# Walking a nanobody along the surface of UreE

One arginine stands out on urease accessory protein UreE from Lentisphaerota, because four residues of the starting nanobody's third binding loop, CDR3, gather around it.

Target sequence: MLIEKIIDLTEINDNSSSRKKDTVFLEWYELAKKVLRKTSQYGLDVGIKLPLDSRHLRDGDIIFVSDDLILTVSVNLCKCLSIIWNNPFELAKISYETGNRHAPLFISQNNERELLIPYDPIIFDLFKKQFCHVTEVESRLTRPLSSNIAAHSH

Starting binder: EVQLVESGGGLVEAGGSLRLSCVASGLTSLIDAMAWFRQVPGQEREFVSHIDWDGGSTYYADSVKGRFTISRDNAKNAMYLQMNELKPDDTAVYYCAATIPFRQIYRYPSDYHFWGQGTQVTVSS

Modelled complex:
């Protein structure tokens, strides 16, 4: 099946449907891509070709809806660095050091004082020496600090 | 859009009971599952309980199992948490959460897509 747009929730006018729910699983770094080919959880061959002016995909986006089927996007769990900050100066320093290394930075739903970075052993070793609370965790990276995190910028 | 509004929090003595409510509005037919989380400020959000939106499967954190009961009312688009035998350690802000994507749920906050604003539960000793 070919997907050429993200479904706007205002286009869905059915609160009592028993639609089958199918899912396309993406890595966080695939959300910025306009062209993807995936196999859904139930085995559908899904081609995604978004217009250049379309926004990026997000976790929970609906990409197809019919009387019988709703197809959504899910971002996979991945290994991350968790950094817990205790004051605004530390928050600023973590953000600055992450930016200097061109690493993507995410905010967490788990703790308001927690920042997440995709796992990198070099950053892990450096940040453990520099900050008090750096650990390895699993999370879905769904809340980027910048709209350009999934797009490579340098 | 899905909006979630919690209610039913308050002050209660240890051993007492409260019933929390979460009313969902908007495109609620899209919801795959709903959950309760709780948080003490400055700490991690803690999973409490989960219910499939079809009203089938329920799951409880070990710390609340046997004391708390999650339920739903499809006609009202509402989810409830009956909390019995409350302890001072149950003091927290309780959040309603919902997810749309059909996927394996590990009970992480990142598994859930929509969140309410929270309701305070305070258990005095």
């Amino acid at each position: 099946m070919l997907i050429e747009k993200i479904i706007d929730l205002t286009e869905i006018n059915d609160n009592s449907s028993s639609r089958k729910k199918d899912t396309v699983f993406l890595e966080w770094y695939e959300l910025a891509k306009k062209v993807l080919r995936k196999t859904s959880q139930y085995g559908l061959d899904v081609g995604i070709k978004l217009p250049l002016d379309s926004r990026h995909l997000r976790d929970g986006d609906i990409i197809f809806v019919s009387d019988d089927l709703i197809l959504t996007v899910s971002v996979n769990l991945c290994k991350c660095l968790s950094i817990i900050w205790n004051n605004p100066f530390e928050l600023a320093k973590i953000s600055y050091e992450t930016g200097n290394r061109h690493a993507p930075l995410f905010i967490s739903q788990n703790n308001e004082r927690e920042l997440l970075i995709p796992y990198d052993p070099i950053i892990f070793d450096l940040f453990k020496k520099q900050f008090c609370h750096v650990t390895e965790v699993e999370s879905r990276l769904t809340r980027p600090l910048s709209s350009n995190i999934a797009a490579h910028s340098h | 859009e899905v909006q979630l509004v919690e209610s039913g929090g308050g002050l209660v003595e240890a051993g007492g009971s409260l019933r929390l409510s979460c009313v969902a509005s908007g495109l609620t037919s899209l919801i795959d599952a709903m959950a309760w989380f709780r948080q003490v400020p400055g700490q991690e959000r803690e999973f409490v309980s989960h219910i499939d939106w079809d009203g089938g499967s329920t799951y409880y954190a070990d710390s609340v199992k046997g004391r708390f009961t999650i339920s739903r009312d499809n006609a009202k688009n509402a989810m409830y948490l009956q909390m019995n035998e409350l302890k001072p350690d149950d003091t927290a802000v309780y959040y309603c959460a919902a997810t749309i994507p059909f996927r394996q749920i590990y009970r992480y906050p990142s598994d859930y897509h929509f969140w309410g604003q929270g309701t305070q539960v305070t258990v005095s000793s």

That arginine is target R140, with each chain numbered sequentially rather than by an antibody scheme. Every verdict on binding here is computed from predicted structures, not measured. Each trial mutates the working design, the best so far, and its mutations carry forward only where stated.

## 1. S29H and P109Q

Binder S29, in CDR1, only grazes target D14, S16 and K21, while P109, in CDR3, rests against target Q109 and N110. Predicted affinity following S29H and P109Q turns out lower.

The histidine settles against target D14, but the glutamine keeps only target N110, and binder L27 leaves target I12. The lost packing may outweigh the gain.

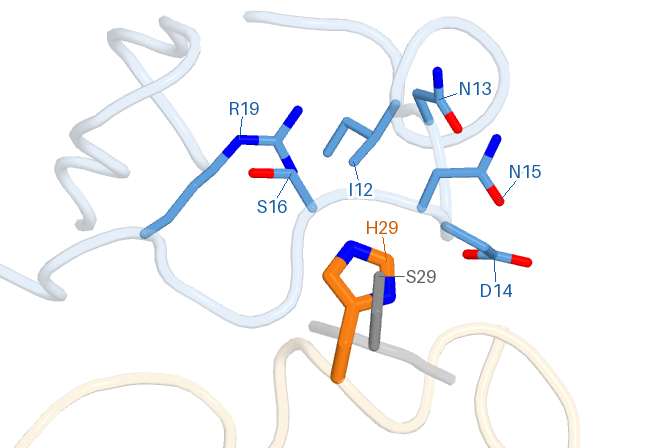
S29H near target I12, D14 and S16, with the old side chain gray, the new one orange and target residues blue. Dashes in these pictures mark polar contacts in a single prediction; the text follows the consensus of the predictions, so the two can differ.

## 2. G26A and S110D

Binder G26, in CDR1, has no stable contact, whereas S110, in CDR3, hydrogen-bonds to target S139 and the R140 backbone. Bearing G26A and S110D, the binder is predicted to bind less strongly.

The alanine skims target D14, and the aspartate trades both bonds for packing against target Q109. New backbone bonds from binder residues 27–29 to target D14 apparently fail to compensate.

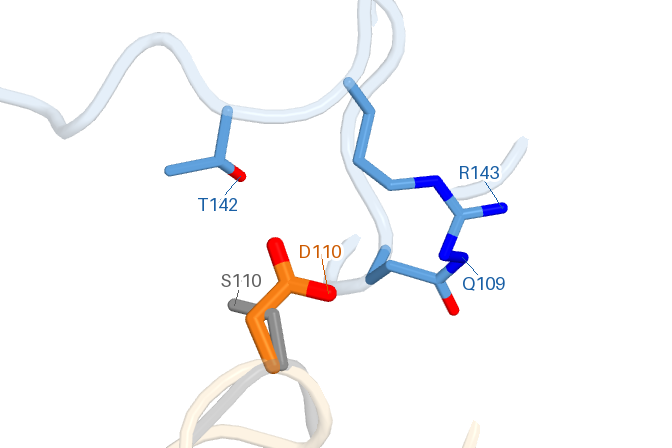
S110D near target Q109, T142 and R143, with the old binder laid onto the new pose.

## 3. P109Q

Binder P109, lying against target Q109 and N110, now changes alone. P109Q is worth a look, because it greatly impairs predicted binding.

Again only the contact with target N110 survives. Proline restricts the backbone, so it probably shapes the loop too. The milder loss in trial 1 suggests that S29H cushions the damage there.

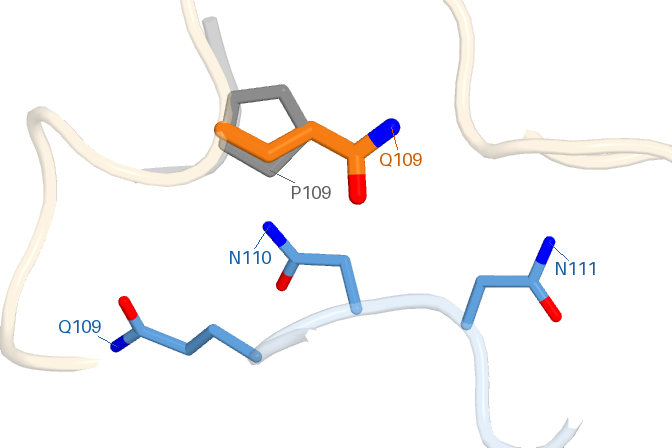
P109Q beside target Q109, N110 and N111.

## 4. Y112S

Binder Y112, in CDR3, hydrogen-bonds through its backbone to target Q109. On the matter of Y112S, predicted binding suffers badly.

The variant cannot be placed reliably on the target. Serine could make the same backbone bond, so that contact does not explain the loss; perhaps the aromatic ring supports the loop.

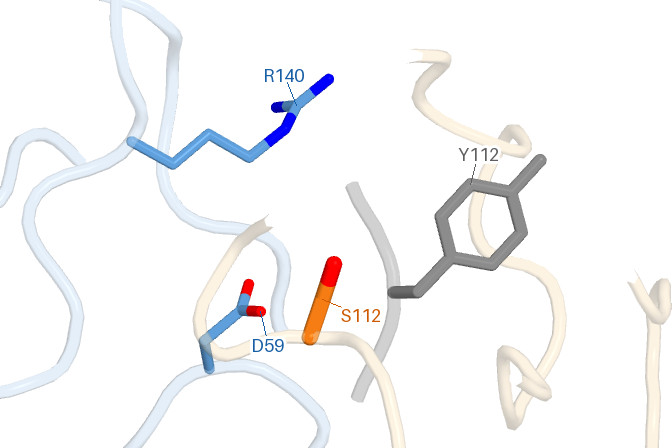
Y112S near target D59 and R140, with the variant laid onto the earlier pose.

## 5. L30T and S110Q

Binder L30, in CDR1, leans on target I12, and binder S110 bonds to target S139 and R140. Computed affinity following L30T and S110Q turns out far lower.

No dependable pose emerges. Threonine offers less hydrophobic surface, and glutamine may be too long for serine's place, but either could be responsible.

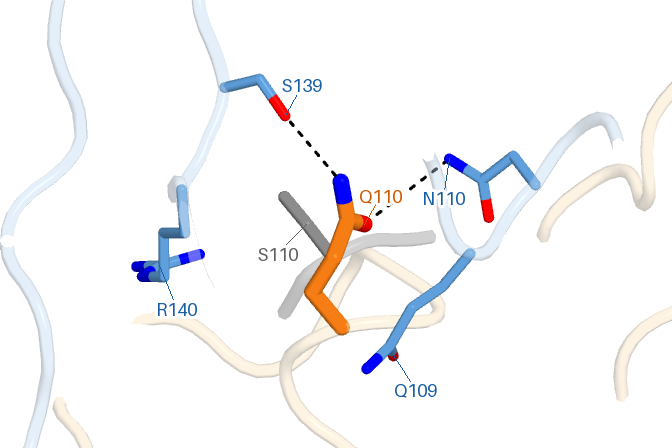
S110Q among target Q109, N110, S139 and R140.

## 6. P101N and R103N

In CDR3, P101 touches target G60, while R103 forms a salt bridge with target D59, bonds to S74 and lies against F25 and R140. Bearing P101N and R103N, the binder is expected to bind much less strongly.

Binder N101 hydrogen-bonds to target D59, T72, V73 and S74, but N103 hardly reaches the surface. The salt bridge from binder D32 to target K21 also disappears. Polar groups must shed water to pair up, so the added bonds may repay little of what is lost.

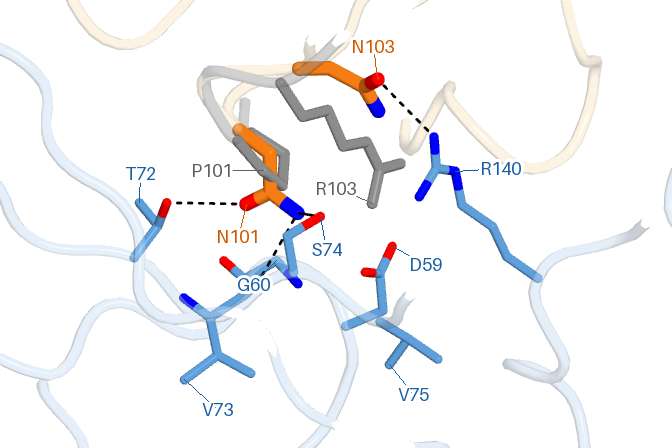
P101N and R103N near target D59, T72, S74 and R140.

## 7. I31L and I105Y

Binder I31, in CDR1, makes a backbone hydrogen bond to target K21, and I105, in CDR3, has no lasting contact. The pair I31L and I105Y deserves a look, because it improves predicted binding. Both join the working design.

The leucine keeps the backbone bond, and the tyrosine packs against target L77 while its backbone bonds to R140. Binder F102 gains packing on target T23 and F25, although binder D32 loses its salt bridge. The tyrosine's broad ring plausibly helps, but neither mutation is tested alone.

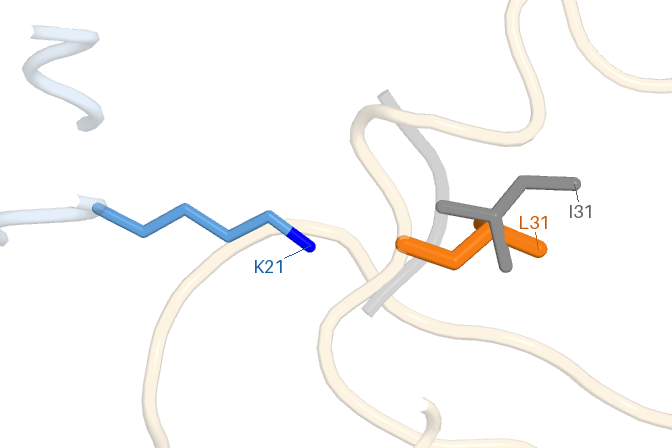
I31L beside target K21.

## 8. Y105R

Binder Y105 now engages target L77 and R140. With Y105R, modelled binding suffers.

The arginine finds no steady partner, and some CDR1 contacts lapse. A flexible cation probably suits this spot, between a leucine and another arginine, less well than a neutral ring.

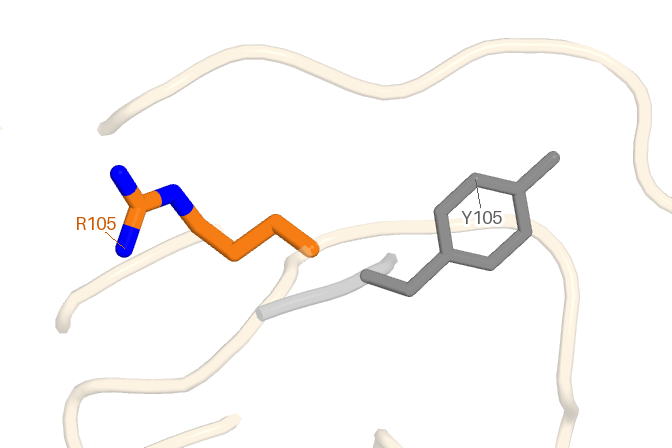
Y105R with the old binder laid onto the new pose and no target residue near enough to draw.

## 9. L30F and Q104L

Binder L30 now sits against target I70, while Q104, in CDR3, brushes target R140. Predicted affinity following L30F and Q104L turns out much lower.

The complex is too uncertain to interpret. Phenylalanine may crowd its site, or the loop may need a polar glutamine.

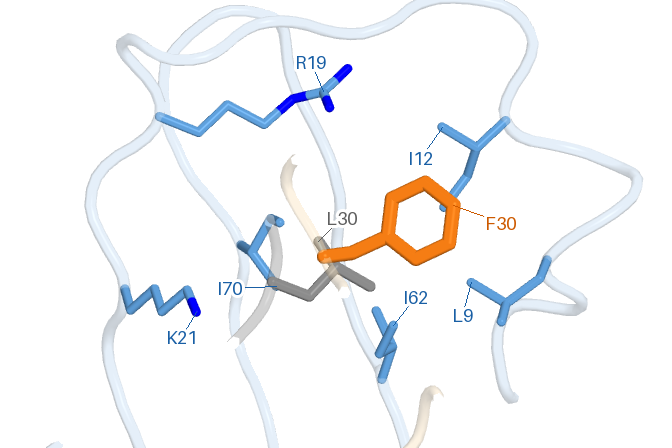
L30F among target L9, I12, I62 and I70.

## 10. P101Y and F102L

Binder P101 contacts target G60 and S74. Its neighbour F102 covers target T23, F25 and Q41, with backbone bonds to T23 and S74. Bearing P101Y and F102L, the binder is predicted to bind far less strongly.

No trustworthy arrangement results. A bulky tyrosine could displace those backbone bonds, though the leucine's share is unknown.

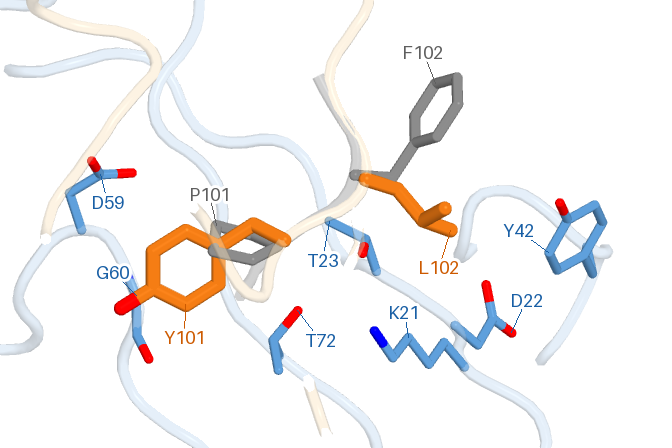
P101Y and F102L near target K21, T23, D59 and G60.

## 11. Y108D

Binder Y108, in CDR3, lies against target L77 and E138 and hydrogen-bonds to the latter. Y108D merits a look, because it severely impairs computed binding.

The binder's placement becomes uncertain. Aspartate removes the ring from target L77 and would bring negative charge near E138, both likely penalties.

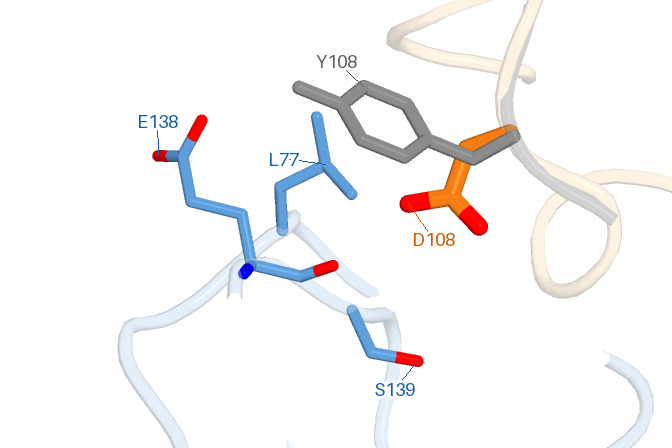
Y108D near target L77, E138 and S139, with the variant laid onto the earlier pose.

## 12. Q104K and S110N

Binder Q104 grazes target R140, while binder S110 bonds to that residue's backbone and to target S139. On the matter of Q104K and S110N, predicted binding suffers.

The lysine holds no stable contact. The asparagine bonds to target S108, S139 and the Q109 backbone but releases R140, and binder P101 and F102 lose some packing. The new bonds may come at the cost of the loop's overall fit.

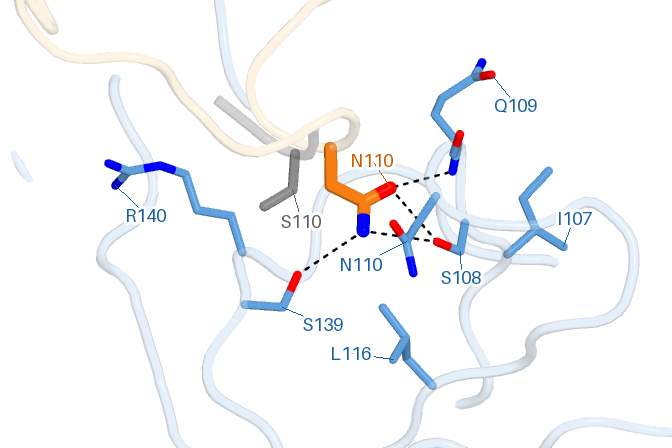
S110N among target S108, Q109, S139 and R140.

## 13. S29D and Y105W

Binder S29 now hydrogen-bonds to target D14 and K21, and binder Y105 meets target L77 and R140. Expected affinity following S29D and Y105W turns out far lower.

Without a reliable pose, the cause stays open: aspartate may repel target D14, and tryptophan may be too large beside target L77.

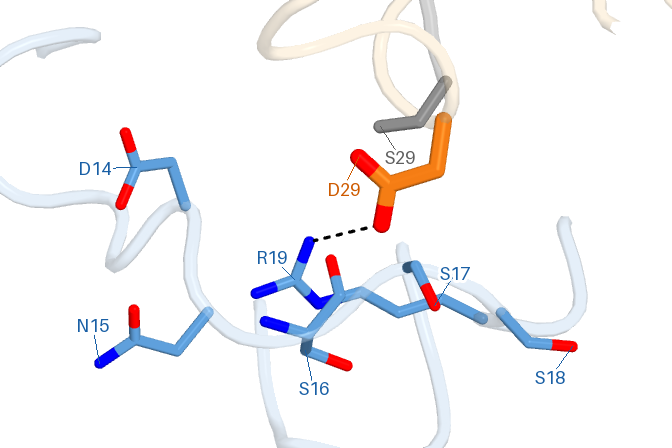
S29D near target D14, S16 and R19.

## 14. R103Y and P109L

Binder R103 pairs with target D59 and bonds to S74, while binder P109 rests on target Q109 and N110. Bearing R103Y and P109L, the binder is predicted to bind much more weakly.

The modelled complex is unreliable. Losing the charge or the proline's rigidity could each matter, consistent with trials 6 and 3.

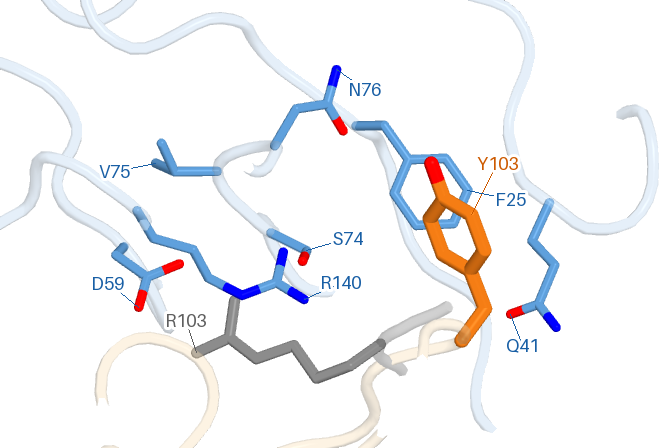
R103Y near target F25, D59, S74 and R140, with the variant laid onto the earlier pose.

## 15. F102P

Binder F102 spreads over target T23, F25 and Q41, and its backbone bonds to T23 and S74. F102P is worth a look, because it improves predicted binding. It enters the working design.

The proline nestles against target K21 and T23 and keeps the S74 bond. Binder H113 gains a hydrogen bond to target D59, and binder L30 replaces L27 against target I12. Consecutive prolines may hold CDR3 in its bound shape, which the leucine of trial 10 would not do.

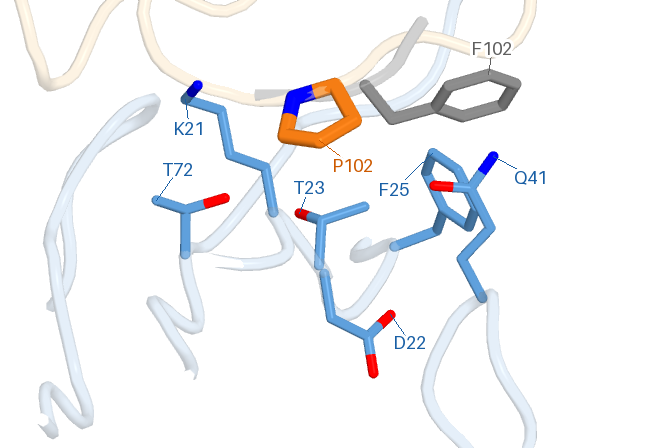
F102P beside target K21, T23, F25 and Q41.

## 16. S110R

Binder S110 still bonds to target S139 and the R140 backbone. With S110R, computed binding suffers heavily.

No credible pose is found. Arginine may repel target R140, but every replacement tried here is larger than serine, so limited room is the more general inference.

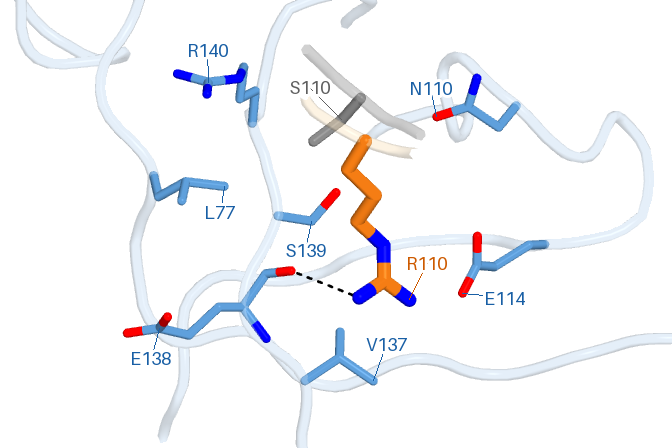
S110R near target N110, E138, S139 and R140.

## 17. Q104I

Binder Q104 now lies against target F25. Predicted affinity following Q104I turns out far lower.

The binder has no well-defined placement, which that modest contact hardly explains. Leucine and lysine here also appear in poorer variants, so glutamine may support the loop's shape.

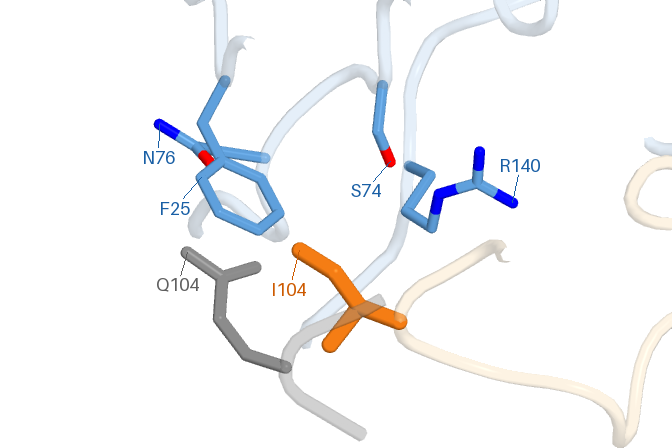
Q104I near target F25, S74, N76 and R140.

## The resulting design

The best design carries I31L, F102P and I105Y. It is predicted to bind far better than the start, with a confidently modelled interface.

Final binder: EVQLVESGGGLVEAGGSLRLSCVASGLTSLLDAMAWFRQVPGQEREFVSHIDWDGGSTYYADSVKGRFTISRDNAKNAMYLQMNELKPDDTAVYYCAATIPPRQYYRYPSDYHFWGQGTQVTVSS

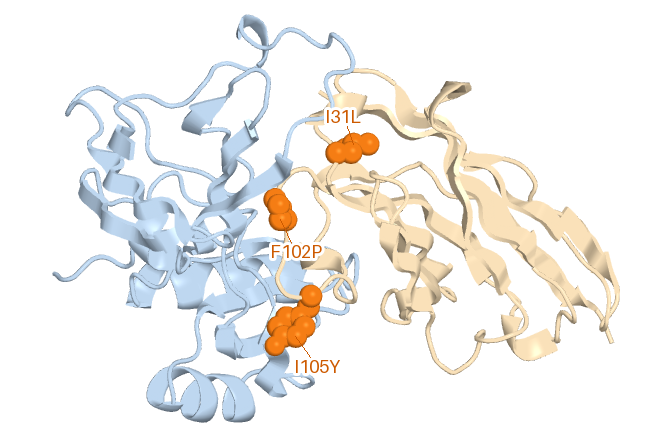
The final complex, with the target pale blue, the binder pale orange and the mutated side chains as orange spheres.

## What this target wants from a binder

The predictions favor an interface carried by a firmly shaped CDR3, with prolines at binder positions 101, 102 and 109. They favor tyrosines at 105 and 108 against target L77, and a small serine at 110 bonding to target S139 and R140. Binder R103 and D111 supply complementary charges for target D59 and R140, respectively. Binder Q104 and Y112 are best retained, although their contacts do not show why.

In CDR1, the favored design packs L27 and L30 against the target's hydrophobic L9, I12 and I70, while binder L31 offers its backbone to target K21.

The predictions discourage enlarging binder position 110, placing arginine at 105 or aspartate at 108, and replacing P109. They also caution against giving up established packing or charge pairing merely to add hydrogen bonds.